A tyrosine on a helix, flanked by hydrophobic and acidic side chains, marks this site on a peroxiredoxin from Candidatus Thermoplasmatota. What should an antibody Fv offer such a surface? All structures and binding effects here are computed, not measured.

Target: MPEDPIPEDIRKEYEKTMQRAITKKIGTMTIIVMEDTYDKALMAFNLGVAGVEMGMNVSLFFTSRGVNILKKSYKPRRAHWGEAPIAWKESSIKHRGGIVLAELMYQARDMGAHFYACYTSMLSMGVKESMLLDNIKVIRMAEFLGLMLESEIQLVIS

Starting Fv: VH: QVQLVQSGAEVKKPGASVKVSCKASGYTSTWDVIHWVRQAPGQGLEWMGWIWPAWDAANYAQKVQGRVTMTADTSTSTAYMDLRSLRSDDTAVYYCARPRQRDHSSVWGQGTTVTVSS VL: DIVMTQTPLSLSVTPGQPASISCKSSQSLLLPSGKNLLYWYLQKPGQPPQLLIYEASNRASGVPDRFSGSGSGTDFTLKISRVEAEDVGIYYCMQLRNVKLTFGQGTKVEIK

A model of the two together, with the target as the first chain:
């Protein structure tokens, strides 16, 4: 998000949007996360934080490779061609990216976002509950579909 | 119940480094983030940074960026703050804290006095 | 960065009299959900800070009802209806809108 020198017209537009969200009946946002690359995780948590800041009930379902995001000591994969070589030293850019991701994930969880892991994906990938962060509910896609049927915003990050 | 117990007081010379430990006991969670906050004599509270042990991720306040390293040993539930190139204005009581928990409680360590004098 | 400004920085209060402390933030601490991410702490002499008020207006467990918090957005107030000897110390407001903590300068409360 932009820093403090935001143009006044943009700041006013943002404040109007936030006020409309407060005065409307706030609903549910469901997000399926299928990939574990940095850009996909960042997008998932940016959306999650925005949702909980609007007062929405936010649920994220990590399936396929996305389950890896919920592991202890998770390290995001690169997804983009043209990114700096892997032999690149630990740079301040790469290190800062990890910090941003951790902050967003923590913020989303702290503000009430619900995190679910896909049971079938865990089985096929050999991921055990002990490998996950605490308080992650393990559910099946069908159970998450039930939540999606009642949600106003349904997103898939693949 | 969570308690944070810190290492004992330290006296250091300018240019040296100090490593303060903070051991958590009782119920802990992989979502637990440990903050480090210091307080110079007669001064207010100053945030130094945080560490999220489960992801081995730490973020530091700009004033101490480059001189501080925060680490954790999850097997012993202990967080560490290593402050290098000490100056006399680093003299302070150093706290580790979980300033907000899910049950709306706050847990602070007892504080570690670090004195930097020539 | 969010700047937290407390006034006054020092109070001398006769026992049994009220006290009021103001905290202003440079940016709104109000979330669209209606929550204000503003916290009040008391640091008694020789002790670490202890939580008094969470989310602007809610008393933490075990905190006497003579403590109350109010305000929203950028302006917040902590009130003590009747100051007692055990209330001596330094009061801090703190924001936690992001993971980076920001404290006010502190308000020292003394018994006169």
């Amino acid at each position: 998000m932009p820093e403090d020198p935001i143009p006044e017209d943009i700041r006013k537009e943002y404040e109007k949007t936030m006020q409309r969200a407060i005065t409307k009946k706030i609903g549910t946002m469901t997000i399926i996360v299928m990939e574990d690359t940095y850009d996909k995780a960042l997008m998932a948590f940016n959306l999650g934080v925005a949702g909980v800041e609007m007062g929405m009930n936010v649920s994220l379902f990590f399936t396929s490779r996305g389950v890896n995001i919920l592991k202890k000591s998770y390290k995001p994969r690169r997804a983009h061609w043209g990114e700096a070589p892997i032999a690149w030293k630990e740079s301040s850019i790469k290190h800062r990216g990890g910090i941003v991701l951790a902050e967003l994930m923590y913020q989303a969880r702290d503000m009430g976002a619900h995190f679910y892991a896909c049971y079938t994906s865990m089985l096929s990938m050999g991921v055990k509950e002990s490998m996950l962060l605490d308080n992650i509910k393990v559910i099946r896609m069908a159970e998450f579909l039930g939540l999606m049927l009642e949600s106003e915003i349904q997103l898939v990050i693949s | 119940q969570v308690q944070l117990v810190q290492s004992g007081a330290e006296v250091k010379k300018p240019g040296a480094s100090v490593k303060v430990s903070c051991k958590a006991s009782g119920y802990t969670s992989t979502w637990d983030v440990i903050h480090w906050v210091r307080q110079a004599p007669g001064q207010g509270l100053e945030w130094m940074g945080w560490i999220w042990p489960a992801w081995d991720a730490a973020n530091y306040a700009q004033k101490v960026q480059g001189r501080v390293t925060m680490t954790a040993d999850t097997s012993t539930s202990t967080a560490y703050m290593d402050l290098r190139s000490l100056r006399s204005d680093d003299t302070a009581v150093y706290y580790c804290a979980r300033p907000r928990q899910r049950d709306h409680s706050s847990v602070w360590g007892q504080g570690t006095t670090v004195t930097v004098s020539s | 960065d969010i700047v937290m400004t407390q006034t006054p920085l020092s109070l001398s209060v006769t026992p049994g009299q009220p006290a009021s402390i103001s905290c202003k933030s440079s940016q709104s601490l109000l979330l669209p959900s209606g929550k204000n991410l503003l916290y009040w702490y008391l640091q008694k002499p020789g002790q670490p800070p202890q939580l008094l008020i969470y989310e602007a207006s809610n008393r933490a467990s075990g905190v006497p009802d003579r403590f109350s918090g109010s305000g929203s957005g950028t302006d917040f107030t902590l009130k003590i209806s009747r100051v007692e000897a055990e209330d001596v110390g330094i009061y801090y407001c703190m924001q936690l809108r992001n993971v980076k903590l920001t404290f006010g300068q502190g308000t020292k409360v003394e018994i006169k």

Numbering is sequential along each chain; antibody residues carry VH or VL, and the others are the target's. That tyrosine, Tyr106, initially meets VH Val33, VH Trp52 and VL Val99. Each mutant is built on and compared with the incumbent, the best design so far.

What does VH Thr28Asn/Ser29Met with VL Asn98Leu do?

Prediction: It underperforms badly in silico. VH Ser29 originally hydrogen-bonds to Asp134, VH Thr28 grazes it, and VL Asn98 has no steady partner. Methionine lacks serine's hydroxyl, which may matter, but the mutant cannot be placed reliably.

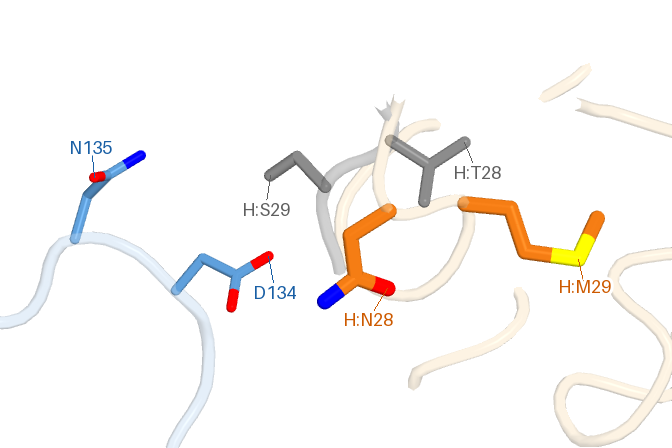
VH Thr28Asn/Ser29Met is overlaid on the earlier pose, with old side chains gray, new ones orange, and target Asp134 and Asn135 blue. Only one of the repeated predictions is pictured each time, with dashes for its possible hydrogen bonds; the discussion ignores those that don't recur across predictions.

How about VH Thr30Ile/Val33Gln/Ala54Leu?

Prediction: These are expected to hurt greatly. In the incumbent, VH Thr30 hydrogen-bonds to Asp134, VH Val33 rests against Tyr106, and the VH Ala54 backbone bonds to Ser73. Crowding or misplaced polarity could be responsible, though the new arrangement is uncertain.

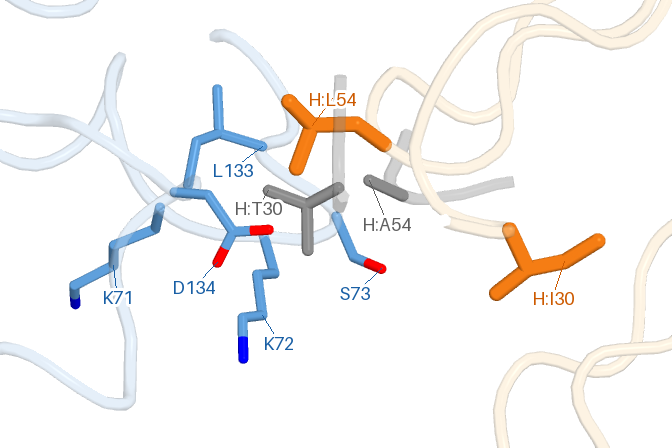
VH Thr30Ile/Ala54Leu is overlaid on the earlier pose near Lys72, Ser73 and Asp134.

Suppose we combine VH Thr30Phe/Ala57Lys with VL Asn98His?

Prediction: The mutant heavily underperforms in silico, without a dependable structure. A phenyl ring may fit poorly where VH Thr30 meets Lys72 and Leu133. VH Ala57 only brushes Ala102, but no substitution can be blamed alone.

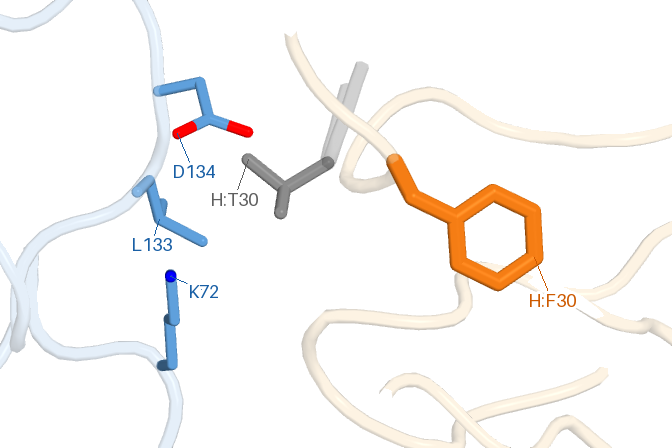
VH Thr30Phe appears with Lys72, Leu133 and Asp134.

What follows from VH Thr30Arg with VL Gln27His/Leu31Asp?

Prediction: Binding is expected to suffer severely. VL Leu31 lies against Glu53 and Met111, so aspartate might trade hydrophobic contact for repulsion, while arginine might crowd the Asp134 loop. No trustworthy pose confirms either idea.

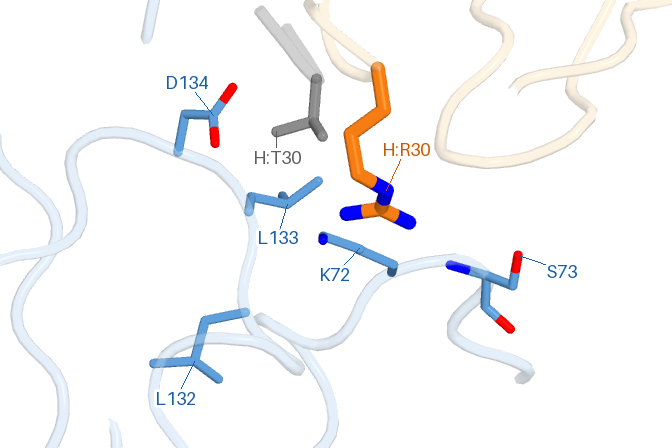
VH Thr30Arg is overlaid on the earlier pose near Lys72 and Asp134.

And VH Ser29Tyr/Trp31Asp with VL Gln27Lys?

Prediction: This underperforms in silico. VH Trp31 spans Met105, Arg109, Phe115, Leu133 and Asp134; aspartate instead pairs with Lys72 while sitting near the like-charged Asp134. VH Tyr29 loses serine's hydrogen bond, and VL Arg97 its salt bridge to Glu53. The new ion pair probably cannot replace so much.

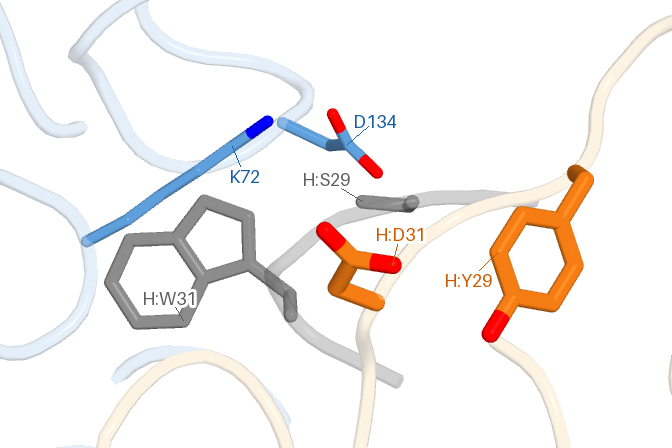
VH Ser29Tyr/Trp31Asp appears near Lys72 and Asp134, with the old binder overlaid on the new pose.

Where does VH Val33Ala/Arg100Gln/Asp103Tyr lead?

Prediction: It is expected to hurt badly, and its placement is unresolved. Alanine offers Tyr106 less surface, and glutamine cannot reproduce the salt bridge from VH Arg100 to Asp110. Either might contribute, as might the added tyrosine.

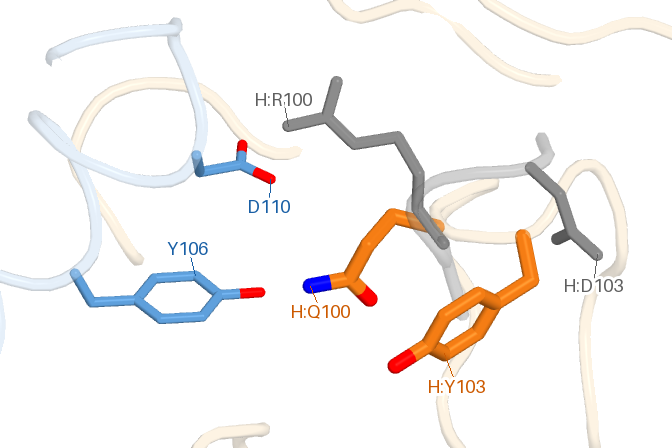
VH Arg100Gln/Asp103Tyr is overlaid on the earlier pose beside Tyr106 and Asp110.

How does VH Ser29Gly with VL Asn98Leu/Val99Tyr fare?

Prediction: It underperforms in silico. VH Gly29 still bonds to Asp134 through its backbone, and VL Leu98 finds no steady partner. VL Tyr99 keeps valine's contacts with Glu103 and Gln107 but loses Tyr106, suggesting an awkward fit for the ring.

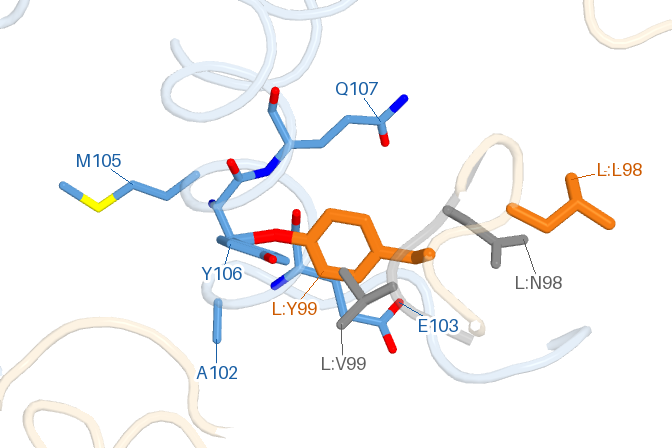
VL Asn98Leu/Val99Tyr appears with Glu103, Tyr106 and Gln107.

What of VH Trp50His/Ala54His with VL Leu31Met?

Prediction: Together they are expected to hurt severely. Histidine may cover Ala102 and Glu103 less well than VH Trp50, yet be too bulky beside Ser73 at VH 54. Without a reliable complex, this remains conjecture.

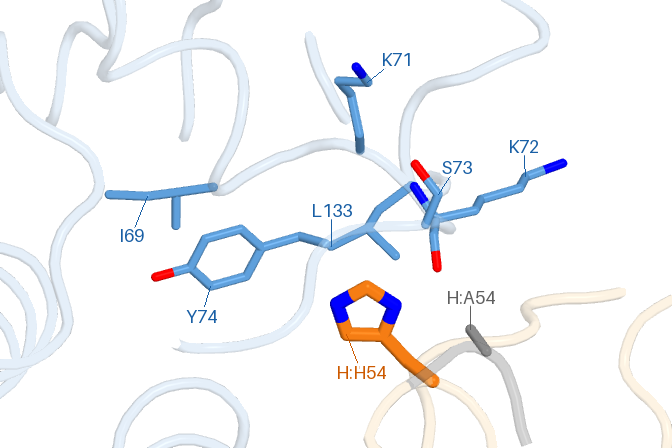
VH Ala54His appears with Lys72, Ser73 and Tyr74.

What happens with VL Val99Leu?

Prediction: It outperforms in silico and becomes the incumbent. Leucine touches the same Glu103, Tyr106 and Gln107 as valine. Its extra carbon plausibly fills the space against this helix more snugly, preserving the Tyr106 contact that tyrosine loses.

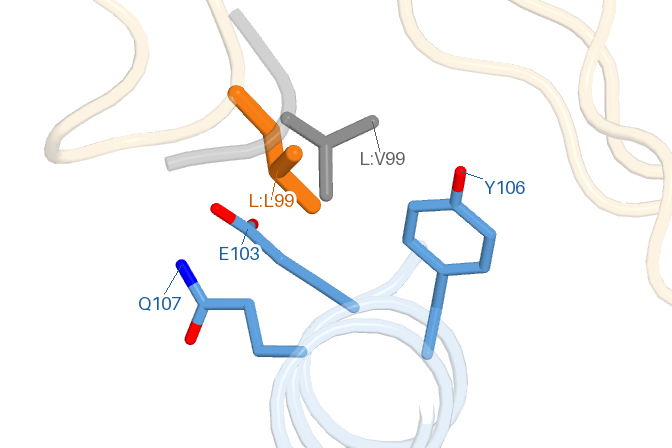
VL Val99Leu appears with Glu103, Tyr106 and Gln107.

Suppose we now add VH Thr30Gln/Trp50Tyr and VL Leu99Arg?

Prediction: The mutant underperforms by a wide margin in silico. VH Gln30 keeps threonine's contacts. VH Tyr50 exchanges packing against Ile99 and Glu103 for a hydrogen bond to Glu103. VL Arg99 gains a salt bridge to Glu103 and a bond to Gln107 but leaves Tyr106. These polar gains apparently fail to repay the lost packing.

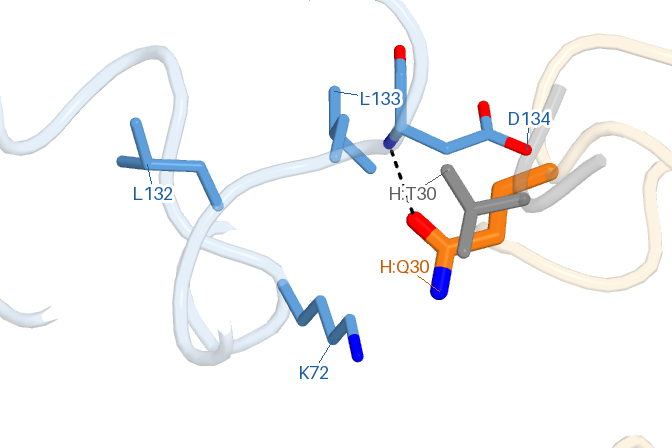
VH Thr30Gln appears with Lys72, Leu133 and Asp134.

What comes of VH Pro99Ile/Arg102Gly with VL Arg97Tyr?

Prediction: The set is expected to help, and is carried forward. VH Ile99 lightly brushes Tyr106. VH Gly102 gives up arginine's contact with the like-charged Arg109, and its backbone, like that of VH Gln101, bonds to Asp110. Salt bridges from VL 97 to Glu53 and VH Arg100 to Asp110 disappear. Removing proline may let the loop settle differently, but no substitution earns sole credit.

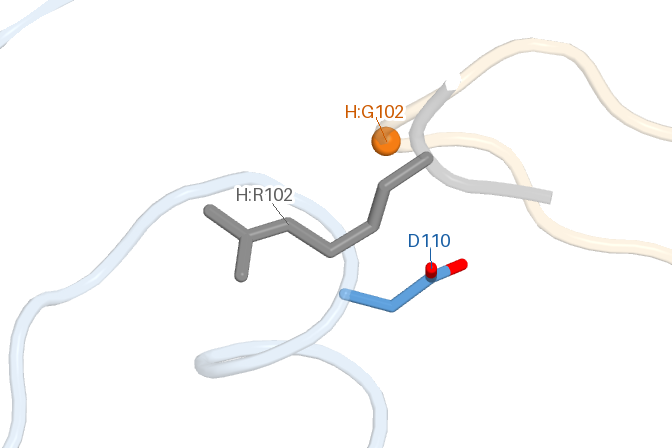
VH Arg102Gly appears beside Asp110, with the old binder overlaid on the new pose.

How does VH Thr30Asp/Arg100His with VL Leu30Ile compare?

Prediction: It roughly ties in silico, so the incumbent stays. VH Asp30 pairs with Lys72 but sits near acidic Asp134. VH His100 bonds to Tyr106 and VL Tyr97 to Glu53, while VH Trp52 loses Leu133 and VH Trp55 its bond to Lys71. Gains and losses may cancel.

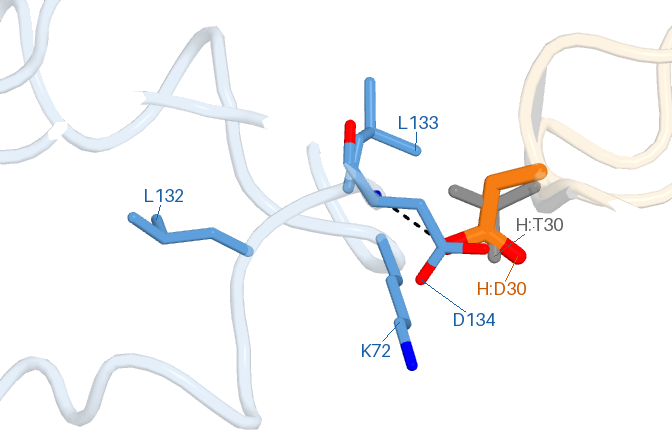
VH Thr30Asp appears with Lys72, Leu133 and Asp134.

And VH Thr30Asp alone?

Prediction: Little change is expected, and threonine stays. Aspartate retains the packing against Leu133 and Asp134 and the bonds involving backbone, this time without the Lys72 salt bridge. Its compact shape may explain why the nearby like charge is tolerated.

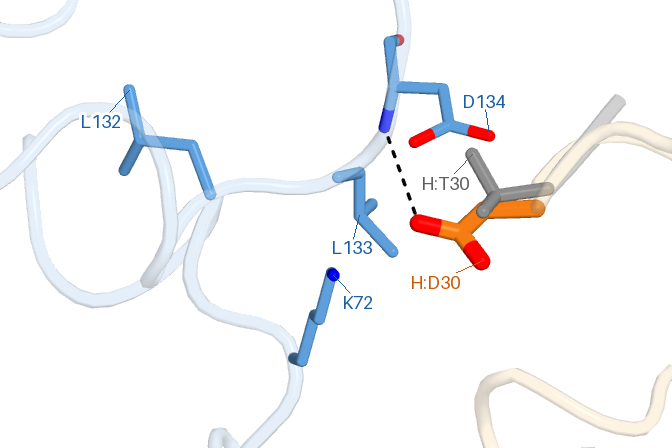
VH Thr30Asp is drawn beside Lys72, Leu132, Leu133 and Asp134.

What does VH Gly102Arg do?

Prediction: It outperforms in silico and is kept. The restored arginine preserves the backbone bonds to Asp110, lies along Arg109 and Asp110, and hydrogen-bonds to the Arg109 backbone. These contacts seem to outweigh charge repulsion, so the earlier gain probably comes from the substitutions accompanying glycine.

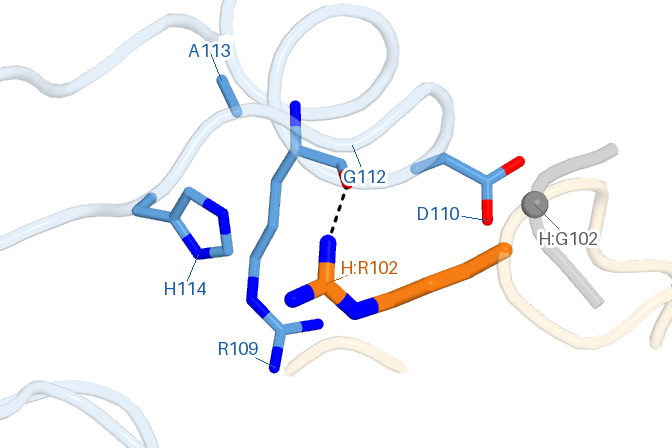
VH Gly102Arg appears with Arg109, Asp110 and His114.

What about VH Arg102Lys with VL Ser33Gln/Gly34Glu?

Prediction: This is expected to hurt greatly, leaving the incumbent in place. VH Lys102 remains near Arg109's charge without arginine's packing or its bond to that residue. VL Gln33 loses serine's hydrogen bonds to Glu53 and contact with Met54, while VL Glu34 finds no steady partner. Both chains may share the cost.

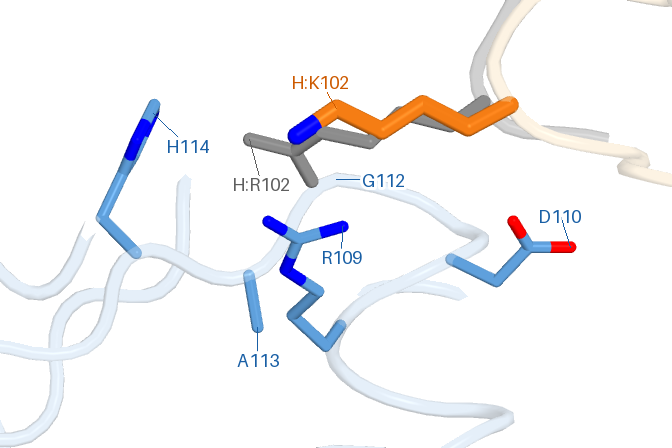
VH Arg102Lys appears with Arg109, Asp110 and His114.

The best design overall carries VH Pro99Ile and VL Arg97Tyr/Val99Leu. It far outperforms the start in silico, with a confidently modelled interface.

Its sequence: VH: QVQLVQSGAEVKKPGASVKVSCKASGYTSTWDVIHWVRQAPGQGLEWMGWIWPAWDAANYAQKVQGRVTMTADTSTSTAYMDLRSLRSDDTAVYYCARIRQRDHSSVWGQGTTVTVSS VL: DIVMTQTPLSLSVTPGQPASISCKSSQSLLLPSGKNLLYWYLQKPGQPPQLLIYEASNRASGVPDRFSGSGSGTDFTLKISRVEAEDVGIYYCMQLYNLKLTFGQGTKVEIK

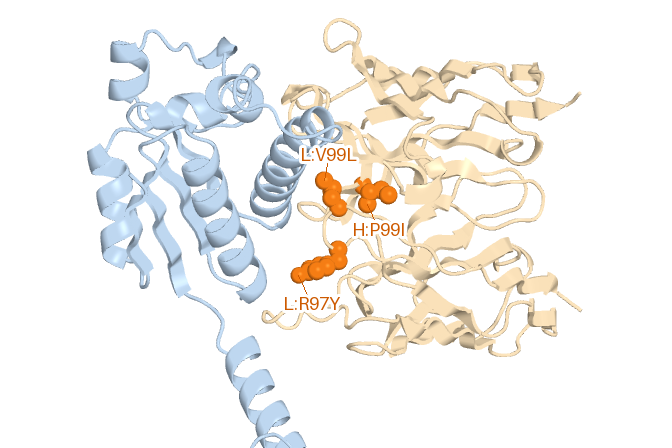
The final complex shows the target in pale blue and the binder in pale orange, with side chains that differ from the start as orange spheres.

So what does this target want? The predictions favor broad hydrophobic cover from Ile99 to Tyr106, supplied by tryptophans at VH 31, 50, 52 and 55, VH Val33 and VL Leu99. Around that core, they favor compact polar residues: threonine or aspartate at VH 30 by Asp134, VH Asn59 by Glu103, and VL Ser33 by Glu53. Asp110 takes backbone bonds from VH Gln101 and VH Arg102, in a design that also carries VH Ile99 and VL Tyr97.

Leucine at VL 99 and arginine at VH 102 have the cleanest support, since each is tested alone. More tentatively, the predictions favor avoiding smaller replacements for the tryptophans, bulk at VH 30, VH 54 or VL 33, and salt bridges bought at the cost of packing.